# Substitution series in a minibinder against Akkermansia MntR

The target is the transcriptional regulator MntR from Akkermansia.

Target sequence: MIHEKFSTPELSNSLEDYIEAVRNIELEKGCATVGEIAESLNVKKPSASLAMKQLKERGLVEYTQYSPIVLTREGRYYADRVISCHTMVKEFLITVLKMEEKRADEVACCIEHIMTLEEISRFQLLTDRCRERGE

Starting binder sequence: MSELEVRRLKYSIEMEIMLAAIASPKERARVRAIMERAIETDDAEEGKRLMVEGHALFLEIVRAERQ

This is the structural model for those sequences.
């Protein structure tokens, strides 16, 4: 699905999960290994390795056999966009719908890939209004 | 909530994510200038054109920085 005409090339939902995982590990530890990515997503290493090759082909990561996975600057943009969408959906579910955090995180993961940034921005505005009124 | 309010937030989010990925302060300023105009305008069509322009410049910058 195309989110915006000026967006980076559309990734499958699976590849969006992978680039998000790479970025989260990078933010925590400075870089990511295929093993860490596979463990984070509960997948086997060959699956994570294939995903990294696919992301490399799209210019979103740098990947060689014996070095850590590093996001390109374009890859960082795409990953941060996915994470921002996840965060905004999750905060709406918790703040507005009073959903438990673990459940909200699971639901946000399911929704974030199919919503546009415009739709998710509406969630953020509603969340902000809820906070301003004391809930 | 107004369509203008939604558009401004969307463009603001896009701007911040793009700026965070740009290494050069000079190039960040170029993208910021276009995107701030996109956020500020009341004209939806002008906003769309500026957002497309800003994003295209962003891609040119980050792809050149890899070289």
């Amino acid at each position: 699905m195309i989110h915006e005409k000026f967006s980076t090339p559309e990734l499958s939902n699976s590849l969006e999960d992978y680039i998000e995982a790479v970025r989260n590990i990078e933010l925590e530890k400075g870089c990511a290994t295929v093993g860490e990515i596979a463990e984070s997503l509960n997948v086997k290493k060959p699956s994570a390795s294939l995903a990294m090759k696919q992301l490399k082909e799209r210019g979103l990561v740098e990947y060689t056999q014996y070095s850590p996975i590093v996001l390109t600057r374009e890859g960082r943009y795409y990953a941060d966009r996915v994470i921002s969408c996840h965060t905004m959906v999750k905060e709406f579910l918790i703040t507005v719908l009073k959903m438990e955090e673990k459940r909200a995180d699971e639901v946000a993961c399911c929704i974030e890939h199919i919503m546009t940034l415009e739709e998710i921005s509406r969630f953020q505005l509603l969340t902000d209004r809820c906070r301003e009124r004391g809930e | 909530m107004s369509e203008l309010e939604v558009r401004r937030l969307k463009y603001s989010i896009e701007m911040e994510i793009m700026l965070a990925a740009i290494a050069s302060p000079k190039e960040r300023a170029r993208v910021r200038a276009i995107m701030e105009r996109a956020i500020e305008t009341d004209d939806a069509e002008e906003g769309k054109r500026l957002m497309v322009e800003g994003h295209a410049l962003f891609l040119e910058i980050v792809r050149a920085e890899r070289q």

All structures and binding effects described here are computed, and none has been measured.

1. The binder substitution E14D lowers predicted affinity relative to the starting design, which remains the baseline. In binder helix 1, E14 forms a hydrogen bond with target Y77 and a salt bridge with target R81, and lies against target R81 and L117. D14 keeps the polar interactions but rests against Y77 instead. Binder I13 also loses target L117, while binder H55 gains a hydrogen bond to target Y77. The longer glutamate probably combines charge pairing with better packing.

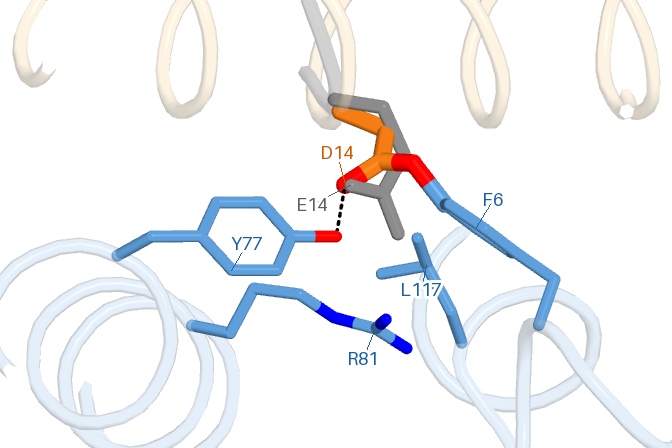
E14D beside target Y77, R81 and L117, with the old side chain in gray, the new one in orange and target residues in blue. Dashes in these pictures mark polar contacts in a single prediction; only those that persist from model to model count as bonds in the text.

2. M18V is predicted to be strongly deleterious. Binder M18, in helix 1, lies against the ring of target Y77, whereas the valine variant yields no reliable model of the complex. A short, branched side chain may reach the ring less well in this sequence background, but there are no new contacts with which to check that idea.

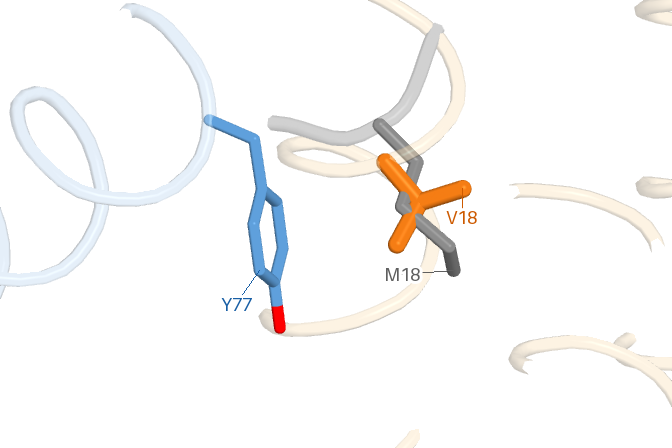
M18V shown with target Y77.

3. With I17L and V52N together, predicted affinity is higher, and this design becomes the baseline. In binder helix 1, L17 sits against target Y77, D80 and R81, just as I17 does. In helix 3, V52 touches target F6, but N52 has no persistent partner, and binder M51 also loses its contact with F6. Leucine may fit the same surface better, although the contacts do not explain the gain and neither substitution can be credited alone.

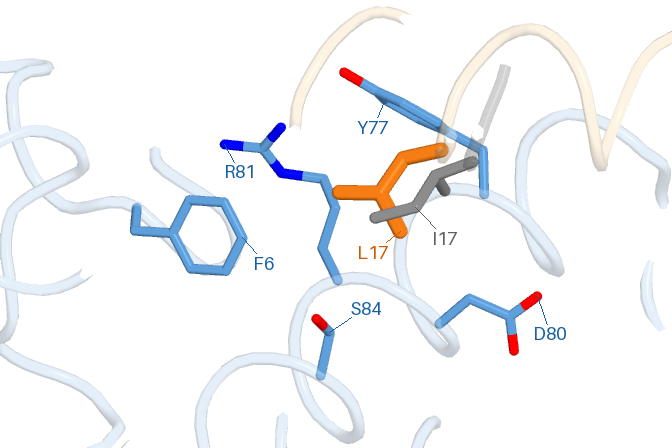
I17L with target Y77, D80, R81 and S84.

4. Combining V6Y and K10M gives lower predicted affinity, so neither is kept. Both helix 1 positions retain their partners: target R122 and L125 for binder position 6, and target L117 and E118 for position 10. Binder M1 loses contact with target R122, and binder A21 gains a backbone hydrogen bond to target R73. The bulky Y6 might displace the binder's N terminus, but its effect cannot be separated from that of M10.

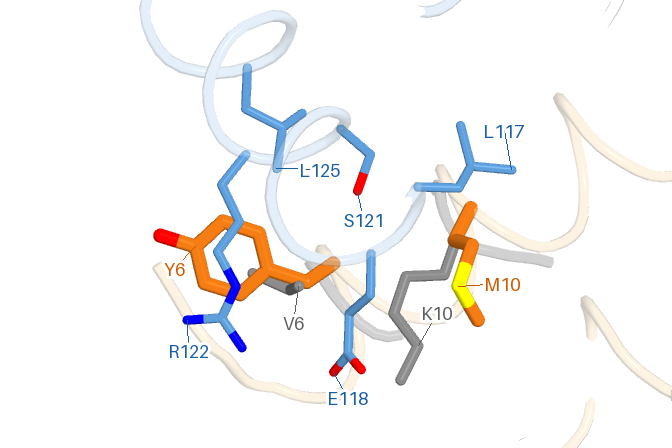
V6Y and K10M with target L117, E118, R122 and L125.

5. The design carrying L9E and E65Q has much lower predicted affinity. In the baseline, L9 of helix 1 nestles against target S121, Q124 and L125, and E65 of helix 3 forms a salt bridge with target R73. The variant cannot be placed on the target with confidence. Introducing a charge at a packed leucine site and removing one from an ion pair could both be costly, and their shares are unresolved.

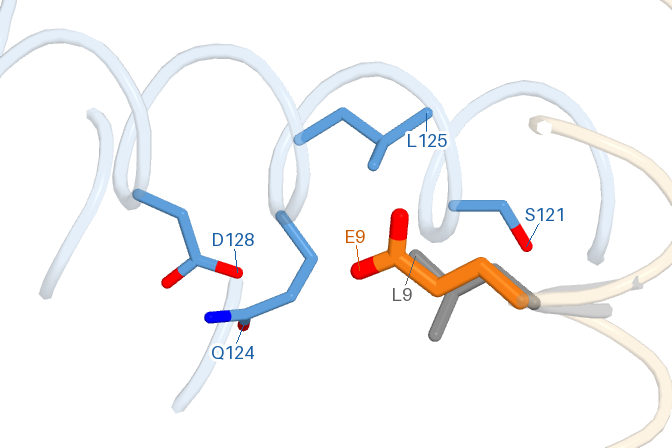
L9E superimposed on the baseline complex, with target S121, Q124, L125 and D128.

6. M18V, now made in the baseline containing L17 and N52, is predicted to be about neutral and is not carried forward. V18 touches target Y77, as methionine does. Binder E14 trades its packing against target L117 for target I2 and Y77, and binder N52 reaches target M1. The contrast with design 2 suggests that tolerance of valine depends on the rest of the binder, perhaps on neighboring position 17.

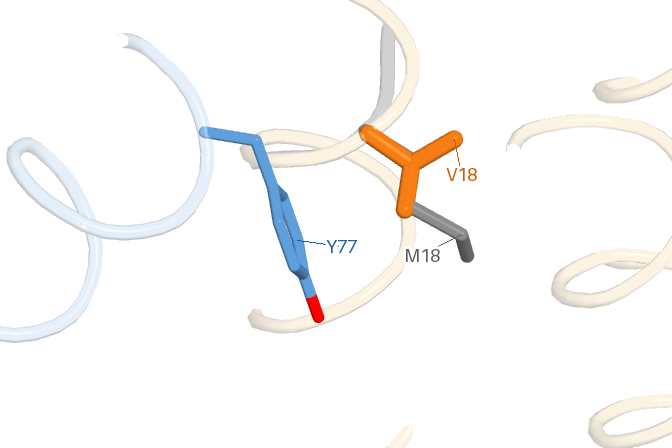
Close-up of M18V and target Y77.

7. Predicted affinity is much lower with M18W. The baseline contact between binder M18 and target Y77 gives way to a complex too uncertain to interpret. Since this background accommodates both methionine and valine, the likely difficulty is that the large indole ring does not fit beside Y77.

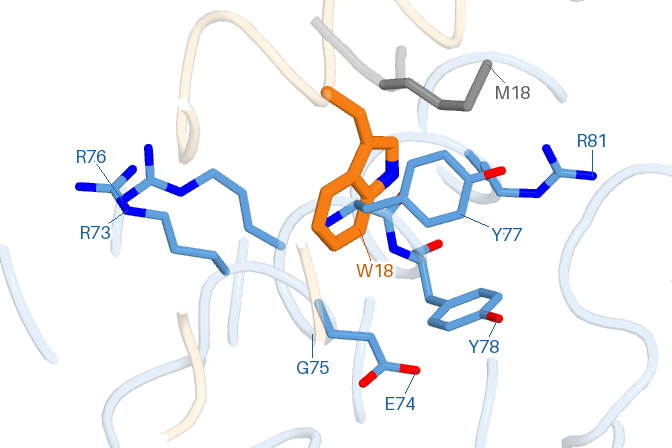
M18W overlaid on the baseline complex, with target R73, E74, Y77, Y78 and R81.

8. K10Y is predicted to be beneficial and joins the baseline. Both lysine and tyrosine at this helix 1 position lie against target L117 and E118. Elsewhere, binder E3 is no longer close to the like charge of target E118. The aromatic ring may cover L117 and the aliphatic part of E118 better than a flexible lysine does, and reduced repulsion may also contribute.

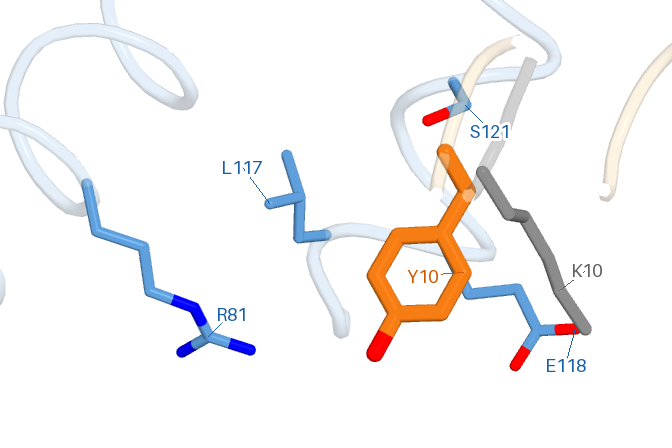
K10Y with target R81, L117, E118 and S121.

9. A21Y lowers predicted affinity, and alanine is retained. Near the end of binder helix 1, A21 touches target Y77. Y21 spreads over target R76, Y77 and D80, forms hydrogen bonds with target R23 and D80, and makes a backbone hydrogen bond to target R73, while binder A23 loses its contact with that arginine. The added contacts do not account for the decline. One possibility is that a small residue lets the helix end and the following loop settle closer to the target.

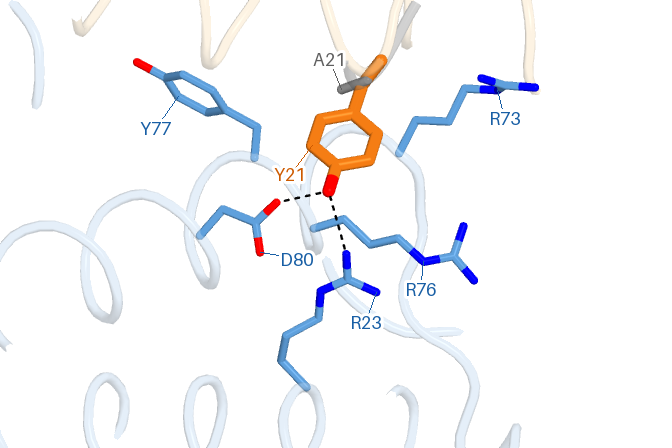
A21Y among target R23, R73, R76, Y77 and D80.

10. For R66D, predicted affinity is higher, and the substitution is carried forward. At the end of binder helix 3, R66 forms a salt bridge with target E62. D66 instead lies against target T72 and R73 and hydrogen-bonds to the backbone of target R73 and E74. These two residues begin a target helix, where exposed amide groups suit a carboxylate, so the aspartate probably acts as a helix cap. Target R73 also gains a backbone hydrogen bond with binder A21 and packing from binder E65, although binder H55 loses contact with target Y77.

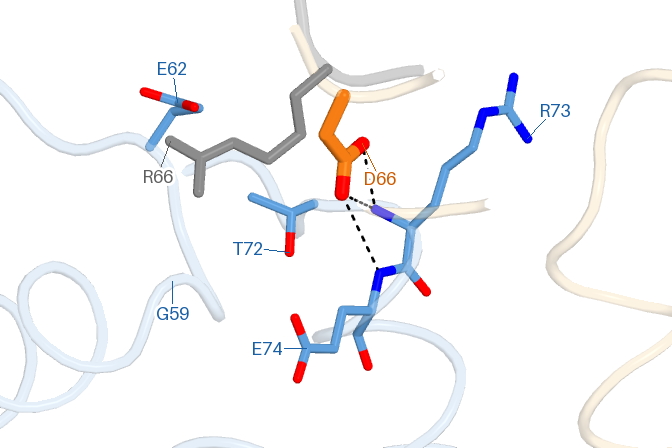
R66D with target E62, T72, R73 and E74.

11. D66S is predicted to be deleterious. Binder S66 only grazes target T72 and R73, and the hydrogen bonds that aspartate makes to the target backbone are absent. Serine can accept hydrogen bonds, but it is shorter and uncharged, which probably makes it a poorer partner for the start of this helix.

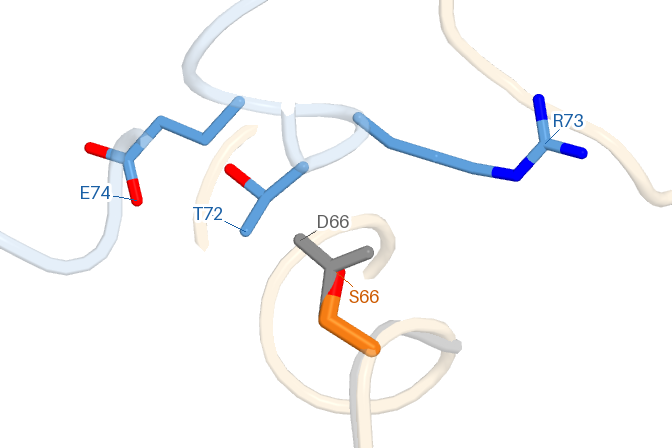
D66S beside target T72, R73 and E74.

12. Together, Y10I and R63F lower predicted affinity sharply. In the baseline, binder Y10 covers target L117 and E118, while R63 in binder helix 3 lies along target E74 and forms a salt bridge with it. No dependable binding arrangement emerges for the variant. Isoleucine lacks the broad aromatic face and phenylalanine cannot form the ion pair, so either or both may be responsible.

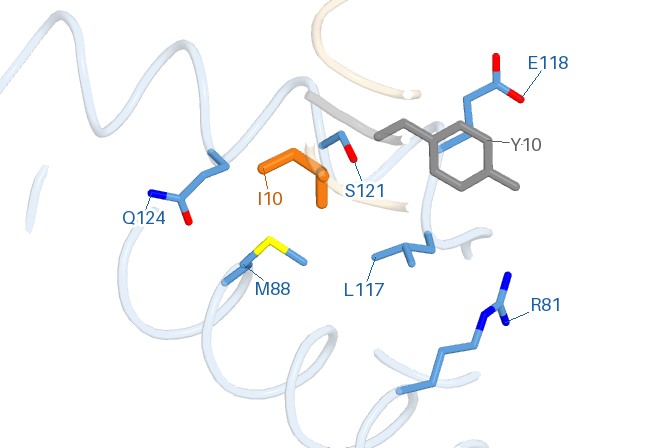
Y10I superimposed on the baseline complex, with target M88, L117, E118 and S121.

13. The pair E14R and N52D is predicted to be strongly deleterious. Binder E14 engages target Y77, R81 and L117 in the baseline, whereas binder N52 makes no lasting contact, and the variant's position on the target is uncertain. Charge reversal beside R81 is the more obvious liability, but this design alone cannot assign the loss to it.

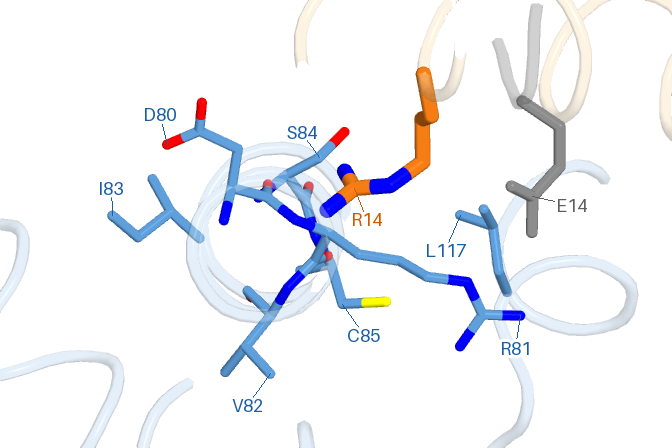
E14R overlaid on the baseline complex, with target D80, R81, S84 and L117.

14. With L17Y, predicted affinity is much lower. Binder Y17 keeps the leucine's contacts with target Y77, D80 and R81 and extends to target S84, with which it forms a hydrogen bond. These contacts offer no clear reason for the drop. A site that accepts isoleucine and leucine may be too tight for a long, rigid ring to enter without strain.

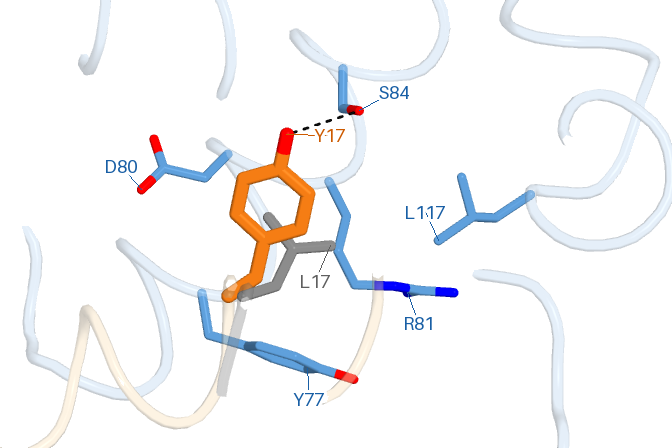
L17Y with target Y77, D80, R81 and S84.

15. E14R on its own also gives much lower predicted affinity. It removes the carboxylate that bonds to target Y77 and pairs with target R81, and no reliable complex is obtained. The substitution is therefore enough to produce a loss like that in design 13, probably by setting a bulky positive group against R81. Taken with E14D, this suggests that binder position 14 needs both the charge and the reach of glutamate.

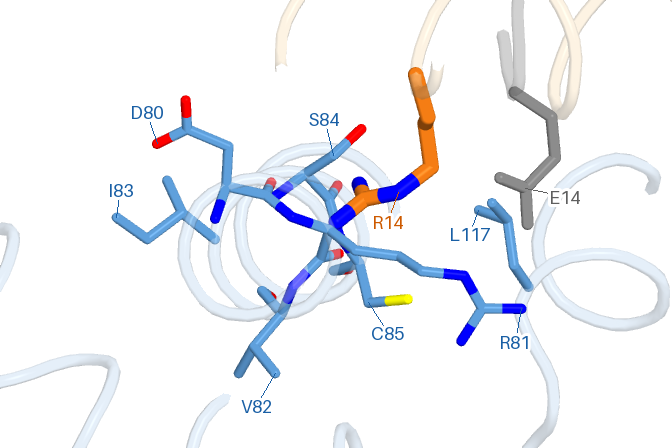
E14R placed on the baseline complex, near target D80, R81, S84 and L117.

16. D66A is predicted to be deleterious. Unlike aspartate, which engages target T72, R73 and E74, binder A66 has no consistent contact with the target, and binder E65 no longer lies against target R73. As with serine, the result fits the idea that the carboxylate's hydrogen bonds to the target backbone are what make this position useful.

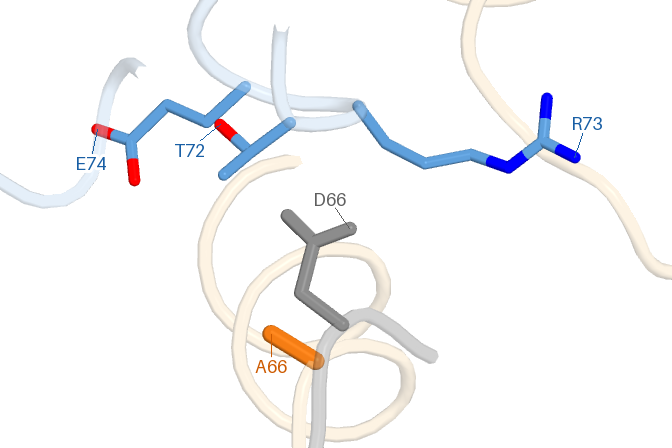
D66A with target T72, R73 and E74.

17. Predicted affinity is far lower when F58S is combined with D66L. In the baseline, F58 of binder helix 3 rests against target Y77 and binder D66 bonds to the target backbone, but the variant cannot be positioned reliably. Serine removes an aromatic surface, and a leucine side chain cannot accept hydrogen bonds. The loss is larger than for D66S or D66A, which could reflect F58S, a poor fit of leucine, or both.

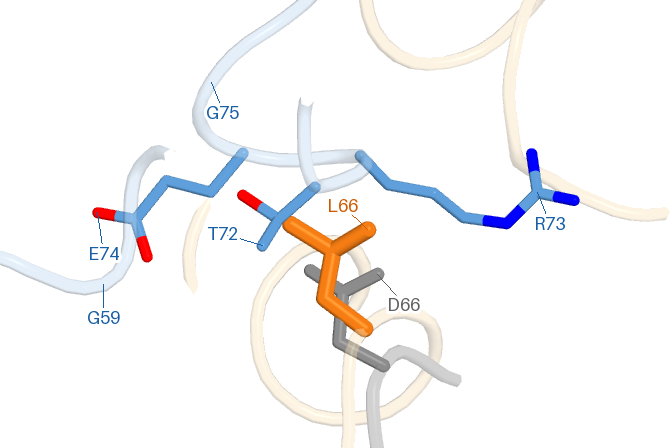
D66L superimposed on the baseline complex, with target T72, R73, E74 and G75.

18. The charge-preserving pair R63K and D66E lowers predicted affinity. Binder K63 makes only glancing contact with target E74, without the arginine's salt bridge. Binder E66 still touches target T72 and bonds to the backbone of target R73, but it loses the backbone bond to E74 and approaches the like charge of target E62. Binder H55 regains contact with target Y77. Side-chain geometry appears to matter as well as charge, although the two substitutions are not separated.

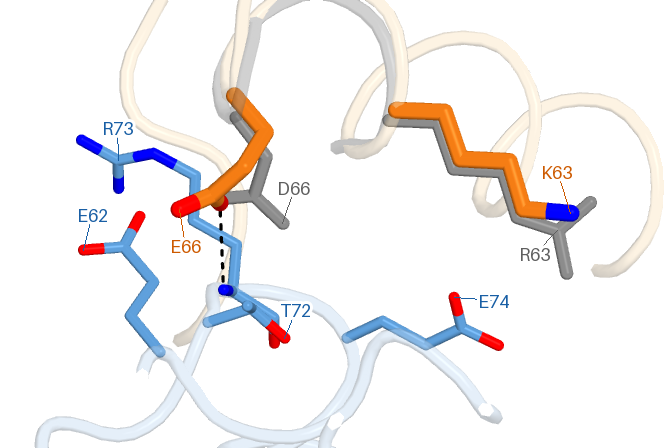
R63K and D66E with target E62, T72, R73 and E74.

The best design of the series is design 10, which carries K10Y, I17L, V52N and R66D. Its predicted affinity is much higher than that of the starting design, and its interface is modelled with confidence.

Final binder sequence: MSELEVRRLYYSIEMELMLAAIASPKERARVRAIMERAIETDDAEEGKRLMNEGHALFLEIVRAEDQ

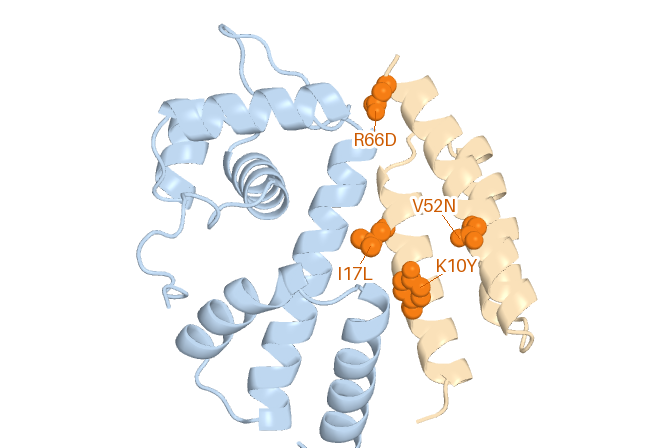
The whole final complex, with the target in pale blue, the binder in pale orange and the side chains that differ from the start as orange spheres.

The predictions favor a binder that lays two helices around target Y77. Binder position 14 is best as glutamate, which reaches target Y77, R81 and L117. Medium-sized hydrophobic residues suit positions 17 and 18, here leucine and methionine, with valine at 18 tolerated in only one of the two backgrounds. Alanine is preferred to tyrosine at 21. Toward the other end of helix 1, tyrosine is favored at position 10 against target L117 and E118. Binder V6, L9 and I13 extend the packing across target L125 and M88, and binder F58 lies against target Y77, although none of these is varied alone.

At the end of helix 3, the predictions favor aspartate at binder position 66, where it accepts hydrogen bonds from the backbone of target R73 and E74. Binder R63 and E65 pair with the side chains of target E74 and R73, respectively, while binder position 52 seems not to need a target contact. The predictions disfavor a positive charge or a shorter acid at 14, large aromatic residues at 17, 18 and 21, and small uncharged residues at 66. Extra contacts from a bulkier side chain do not by themselves mean higher predicted affinity.